Q: What is the target?

A: A bacterial YlxP-like protein, or possibly one domain of it. The binder is a nanobody of 118 residues.

Q: Here is the target sequence: MIVSAEIDGMIHGAQSLKEKRAVLRRVQSRIQNEFNVSVSEIDHQNLWQRTKIGVVTISYDYKKAEQTIQKVLHFIDSFPGFERMDTFLERL

And here is the starting nanobody: QVQLQESGGGLVQPGGSLRLSCAASGSIDGFLQIGWYRQVPGKERELVATIESDGFTYFADSARGRFTISRGNAKNTVYLQMNNLKPEDTAVYYCWSQSDENLDTGTWGQGTQVTVSS

Structure prediction before any mutation:
Amino acid sequence: MIVSAEIDGMIHGAQSLKEKRAVLRRVQSRIQNEFNVSVSEIDHQNLWQRTKIGVVTISYDYKKAEQTIQKVLHFIDSFPGFERMDTFLERL
Amino acid sequence: QVQLQESGGGLVQPGGSLRLSCAASGSIDGFLQIGWYRQVPGKERELVATIESDGFTYFADSARGRFTISRGNAKNTVYLQMNNLKPEDTAVYYCWSQSDENLDTGTWGQGTQVTVSS
Repeated sequence: MIVSAEIDGMIHGAQSLKEKRAVLRRVQSRIQNEFNVSVSEIDHQNLWQRTKIGVVTISYDYKKAEQTIQKVLHFIDSFPGFERMDTFLERL
Repeated sequence: QVQLQESGGGLVQPGGSLRLSCAASGSIDGFLQIGWYRQVPGKERELVATIESDGFTYFADSARGRFTISRGNAKNTVYLQMNNLKPEDTAVYYCWSQSDENLDTGTWGQGTQVTVSS
């Protein structure tokens, strides 16, 4: 069973594209190390502040997969300098 | 290289309004985004608002609900309408833009002073 999330975010403290990408790389690395998920930036790669992150996970049922995604979202909400905006979850 | 020039700053009483203008020396149709930062002396610049080429807008918490950002159709100009101004809005306001030519560093105007005081 597969669940995905598309996460809109703002990195409003960035003052260059390099800074935005450094923050985003840290966020992605922490997520990949702490959770059994795949994570990537899926849009806005060239904007200083705006990003869209895709996260996907697999489990034996949809409830377990969704719980993993919710833990990822909670972690993102605790990350300084990243503001989570719209989030769209989908059962695949 | 496109140059940016701010205008419309000044002294205003609390609760008042100002409209800042940012005039570009060339077309802004190819910009990824354009917007406004502000800086209080001794502090880092902070984001106020942006508008993307497709019309997407973002506002910092301090500006949300009081400020609006728009593009002028016949001029290479972006406007920041600031309403219900507060003393903490006192700063130098910088126009800023990002394009494919200046992707990493962007382009900055020289700044316009906004002072909110009785």

Where does it sit on the target?

A: Numbering runs sequentially along each chain, with no antibody scheme. The site includes the target's loop from N46 to Q49, strand residues M10, R50, E83 and M85, and a stretch from H12 that enters a helix at L17 and K18. All structures and effects on binding here come from computation, not experiment. Each variant is compared with the reference, the best design up to that point.

Q: Do the binder mutations L103G and G106S together improve or worsen binding?

A: They are predicted to worsen it greatly. In CDR3, L103 lies against target L17 and N46 and hydrogen bonds through its backbone to target W48, which G106 only grazes. The variant has no reliable modelled placement. Glycine may remove packing and loosen the loop, but the serine could also be responsible.

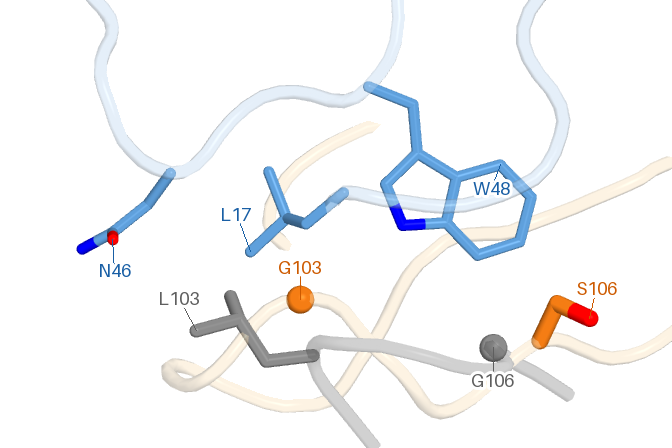
L103G and G106S near target L17, N46 and W48, with old side chains gray, new ones orange and target residues blue. The close-ups each come from a single predicted structure, whose polar contacts are dashed; the text follows the consensus of the predictions, so the two can differ.

Q: Characterise the effect of L103M with D104R.

A: Strongly unfavourable, by prediction. The backbone of binder D104 hydrogen bonds to that of target L17, next to the contacts of L103. Methionine keeps position 103 hydrophobic, while arginine reverses the charge at 104, possibly a problem near target K18. With no dependable pose, that remains a guess.

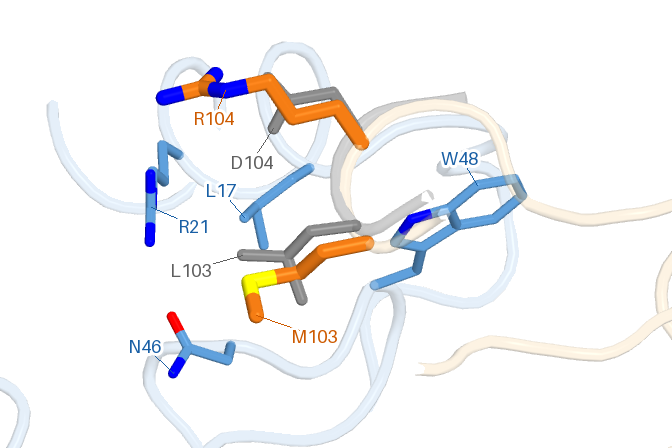
L103M and D104R near target L17, R21, N46 and W48.

Q: Up, down or flat for Q33F with Q98L?

A: Far down, in the prediction. Q33 in CDR1 rests on target L47 and hydrogen bonds to target Q49. Q98 in CDR3 bonds to the backbone of target N46 and lies against target W48. Neither new side chain can hydrogen bond, which may be why no convincing pose emerges.

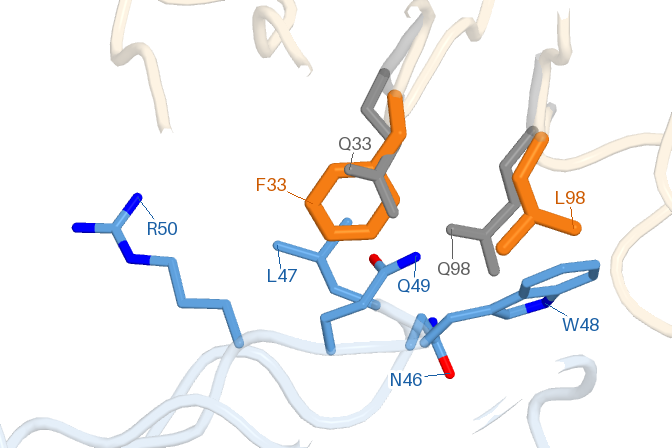
Q33F and Q98L, laid onto the earlier design's pose, near target N46 to R50.

Q: Can the Y58L variant out-bind the reference?

A: Yes, it is predicted to. In CDR2, tyrosine touches target M10 and hydrogen bonds to target E83. Leucine gives up that bond but nestles among target M10, Q49, R50 and M85, while binder Q98 loses its packing against target W48. A compact hydrophobic side chain seems to suit the two methionines. Y58L joins the reference.

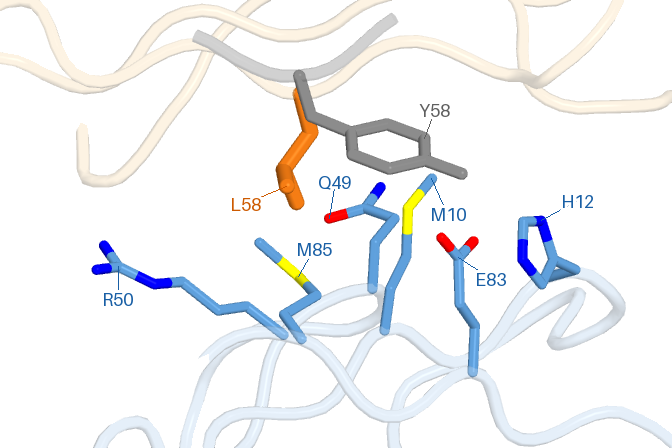
Y58L among target M10, Q49, R50, E83 and M85.

Q: Is G30S with F31I bad news for binding?

A: No, it is predicted to be good news. Neither CDR1 position touches the target consistently, before or after, although binder Q98 regains its packing against target W48. Direct contacts at these positions don't explain the gain; a change in loop shape might. Both mutations are carried forward, their shares unknown.

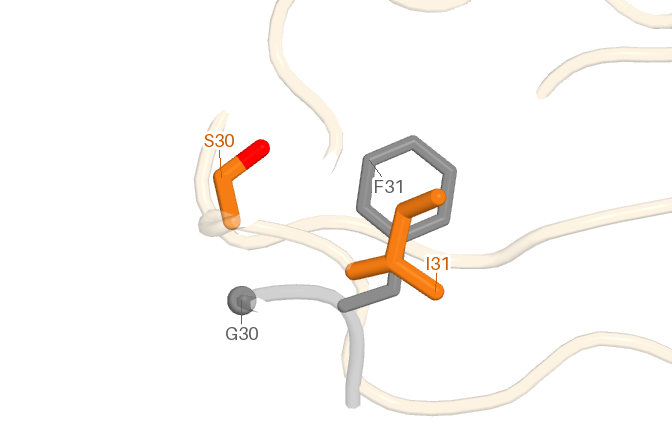
G30S and F31I, with no target residue close enough to be drawn.

Q: Does F56M with G106A retain, exceed or fall short of the reference's binding?

A: It is expected to fall far short. Methionine in CDR2 lies against target R50 as phenylalanine does, alanine now presses on target W48, and binder E52 reaches target L47. However, binder Y37 loses target W48, L58 loses target R50, and D104 loses its backbone-to-backbone bond with target L17. The interface seems to shift, through either mutation or both.

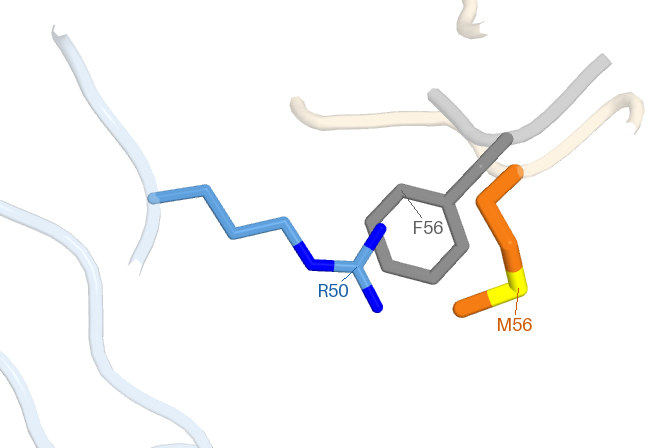
F56M beside target R50.

Q: Do L58Q and D104Y improve or worsen binding?

A: They worsen predicted binding considerably. Glutamine keeps target M10 and R50 but loses Q49 and M85. In the reference, the D104 side chain hydrogen bonds to the backbone of target L17 and K18. Tyrosine forfeits these bonds and a backbone bond to target W48, instead touching target L17 and bonding to target R21. New bonds from binder Y37 and E44 to target A14 and Q15, respectively, apparently don't compensate.

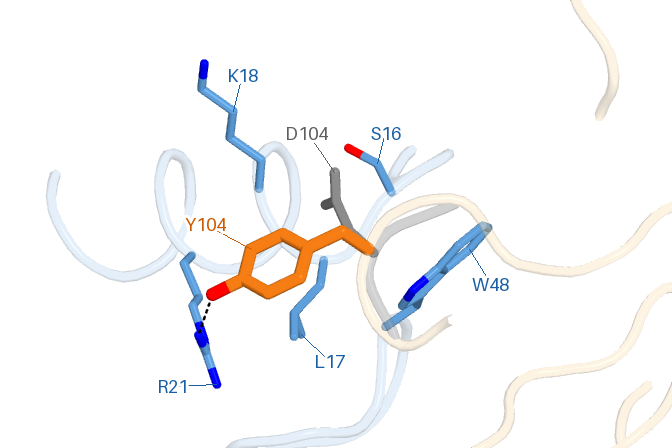
D104Y near target S16, L17, K18, R21 and W48.

Q: What is the effect of D104W alone?

A: Unfavourable: computed binding suffers. Tryptophan keeps the backbone-to-backbone bond with target L17 and leans on target L17 and K18, but the aspartate's side-chain bonds and the backbone bond to target W48 disappear. Aspartate probably caps the start of the target helix, accepting bonds from exposed backbone NH groups, and extra packing seems a poor substitute.

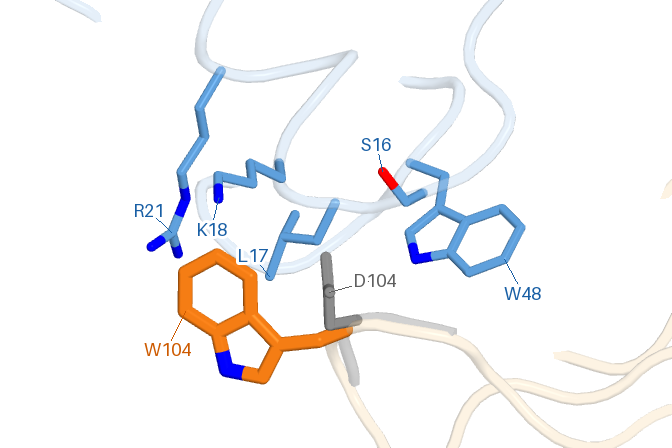
D104W near target S16, L17, K18, R21 and W48.

Q: Up, down or flat for L32D with L58W?

A: Sharply down, as modelled. L32 in CDR1 packs against target L47, which aspartate hardly reaches. Tryptophan contacts target M10, H12 and M85 and bonds to target E83, but loses target Q49 and R50. Binder D54 gains a salt bridge to target R50 and F56 reaches both target methionines, while Q33 and Y37 lose their packing on target L47 and W48, respectively. Either the new charge or the added bulk could drive this rearrangement.

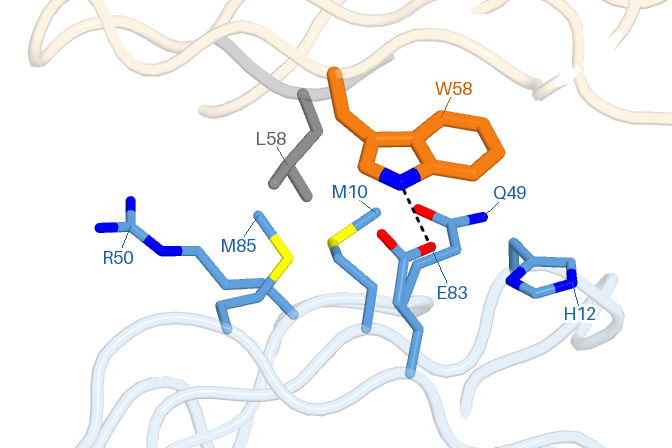
L58W among target M10, H12, Q49, R50, E83 and M85.

Q: Can Q33E out-bind the reference?

A: No, it is predicted to fall well short, and it finds no reliable pose. Glutamate has nearly the shape of glutamine, but carries a charge and cannot donate a hydrogen bond. That probably suits neither the bond to target Q49 nor the hydrophobic contact with target L47.

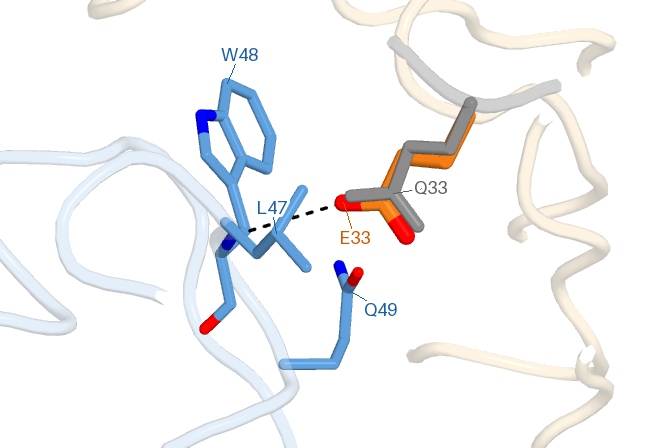
Q33E near target L47, W48 and Q49.

Q: Is F56Y bad news for binding?

A: Neither good nor bad, by prediction. Both rings lie against target R50, as aromatic side chains often do with arginine, and the added hydroxyl finds no new partner.

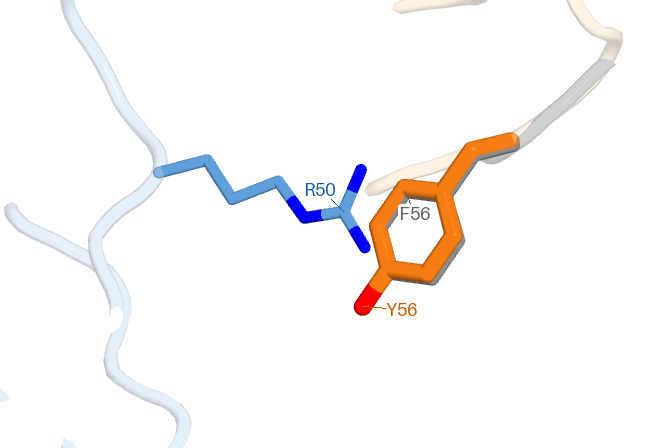
F56Y beside target R50.

Q: Does F59L retain, exceed or fall short of the reference's binding?

A: It roughly retains it in the model. This CDR2 position only brushes target M10 with either side chain, so little seems to depend on it. The reference keeps both F56 and F59.

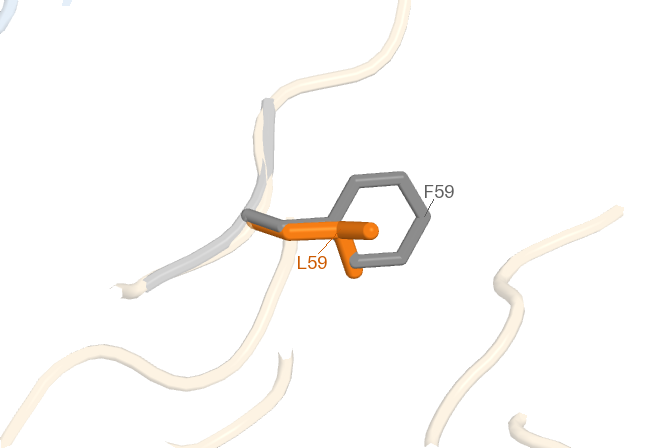
F59L, with no target residue close enough to be drawn.

Q: Does Q33G improve or worsen binding?

A: It is predicted to worsen it greatly. Glycine has no lasting contact with the target, so the packing on target L47 and the bond to target Q49 both go. Binder D104 also loses its backbone bond to target W48, though D54 gains a salt bridge to target R50. Since no charge is introduced, the glutamine itself appears to be needed.

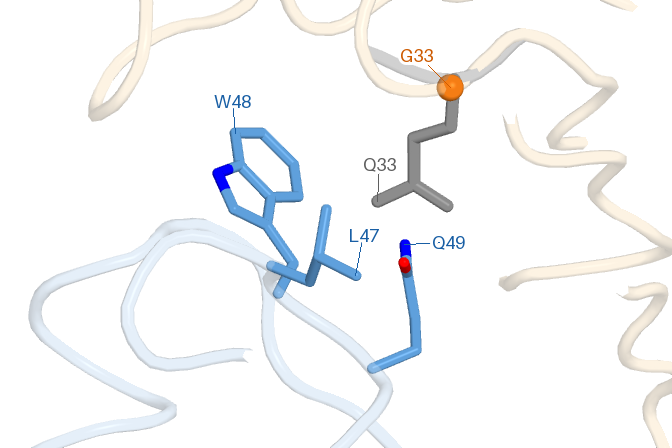
Q33G near target L47, W48 and Q49.

Q: Characterise the effect of F56Q with D104L.

A: Very unfavourable for predicted binding. Glutamine trades packing against target R50 for a hydrogen bond to it. Leucine touches target L17 but makes none of the aspartate's hydrogen bonds. Binder Y37 gains contacts with target A14 and Q15, while it and binder W108 both lose target W48. This fits a need for the helix cap, though F56Q may contribute.

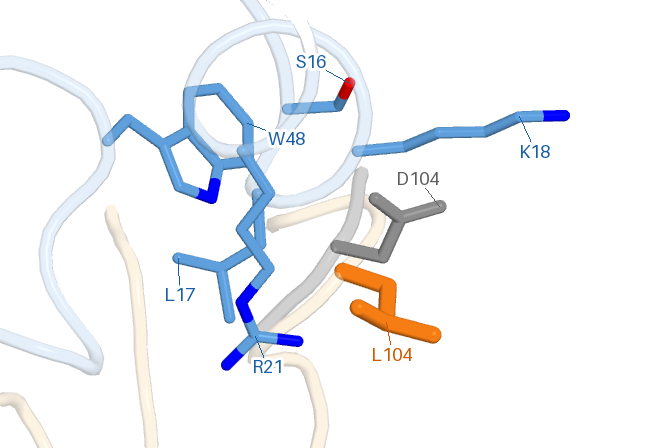
D104L near target S16, L17, K18, R21 and W48.

Q: Up, down or flat for E52D?

A: Down, in the prediction. Both acids at this CDR2 position form a salt bridge with target R50, so the contacts don't explain the drop. The shorter aspartate may reach the arginine with poorer geometry.

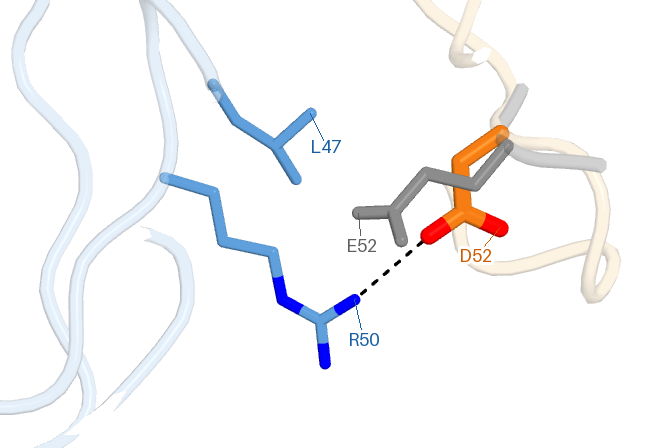
E52D near target L47 and R50.

Q: Can W96S out-bind the reference?

A: Yes, it is expected to. The CDR3 tryptophan packs against target W48 and Q49, whereas serine scarcely touches W48. Yet framework residues Y37 and R45 of the binder now pack against target Q15, and R45 hydrogen bonds to it. Removing the large ring may let that target loop settle closer to the framework. W96S joins the reference.

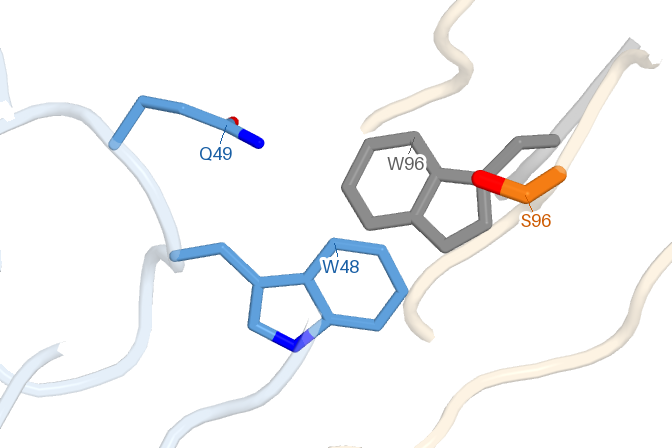
W96S near target W48 and Q49.

Q: Is Q33D bad news for binding?

A: Yes, it is predicted to be very bad news, and the variant has no trustworthy pose. Aspartate is charged and shorter than glutamine, so it probably cannot reproduce the contacts with target L47 and Q49. As with glutamate and glycine, the missing amide is a plausible cause.

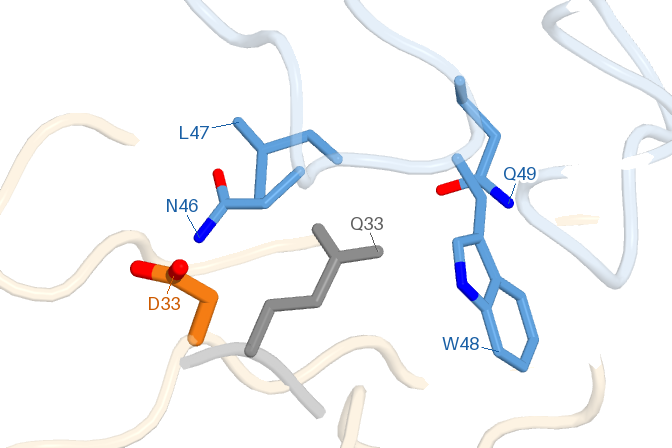
Q33D near target N46 to Q49.

Q: Does L32H retain, exceed or fall short of the reference's binding?

A: It falls short in the model. In this reference, L32 only skims target N46 and L47, and histidine skims L47 alone. Such faint contacts explain little; leucine may help shape CDR1 next to Q33.

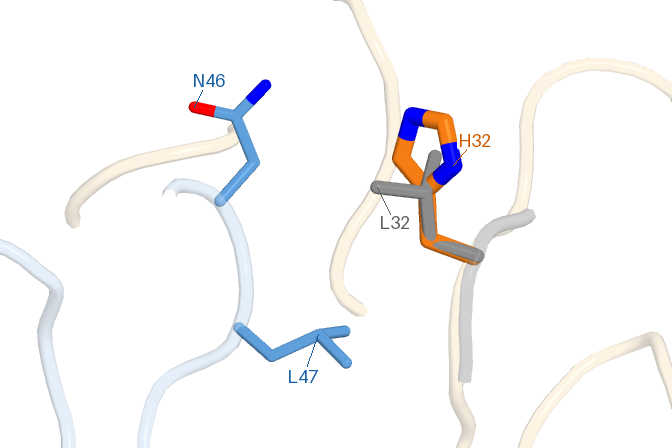
L32H near target N46 and L47.

Q: Does D104I improve or worsen binding?

A: It worsens predicted binding by a wide margin. Isoleucine keeps the backbone bonds to target L17 and W48, but loses the side-chain bonds to the backbone of target L17 and K18. With no other mutation present, this strongly supports the helix-cap interpretation.

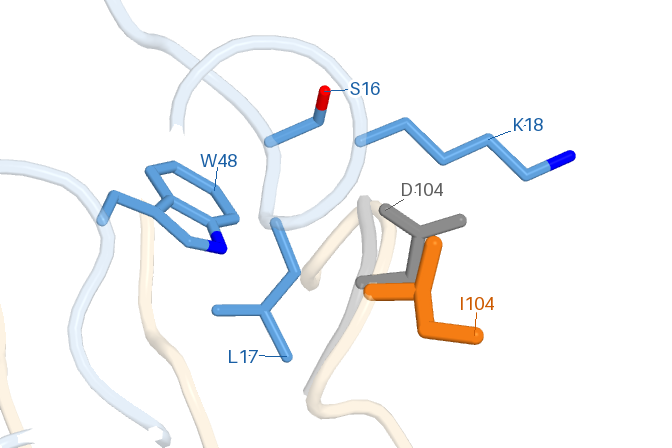
D104I near target S16, L17, K18 and W48.

Q: Which design is best overall?

A: The one carrying G30S, F31I, Y58L and W96S. It is predicted to bind far better than the starting nanobody, with a confidently modelled interface.

Its sequence is: QVQLQESGGGLVQPGGSLRLSCAASGSIDSILQIGWYRQVPGKERELVATIESDGFTLFADSARGRFTISRGNAKNTVYLQMNNLKPEDTAVYYCSSQSDENLDTGTWGQGTQVTVSS

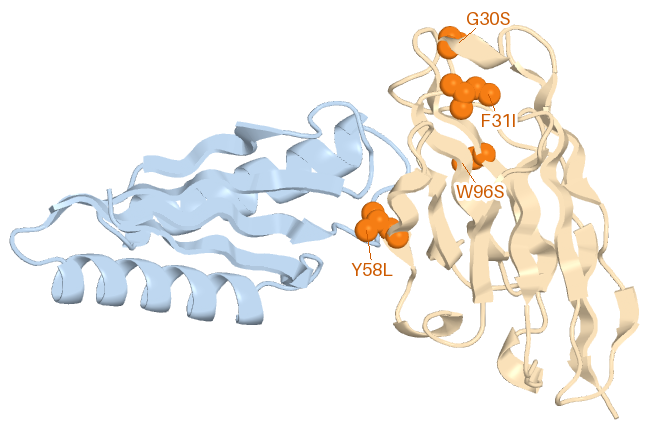
The final complex, with the target pale blue, the binder pale orange and side chains that differ from the start as orange spheres.

Q: What does this target want from a binder?

A: The predictions favour precise polar contacts at binder positions 33 and 104: glutamine against target L47 and Q49, and aspartate at the helix start formed by target L17 and K18. Against the target's strands, they favour leucine at 58 for M10 and M85, and glutamate at 52 for R50, where either phenylalanine or tyrosine serves at 56.

They prefer small serine to tryptophan at 96, with binder Y37 and R45 meeting target Q15. Binder Y37, Q98, L103 and W108 gather around target W48, though none is changed alone. Serine 30 and isoleucine 31 help as a pair, and 59 tolerates leucine.

The predictions argue against acids or glycine at 33, hydrophobic side chains at 104, aspartate at 52 and histidine at 32. Every variant altering 103 or 106 also fares poorly, but always with a second mutation, so that warning is less certain.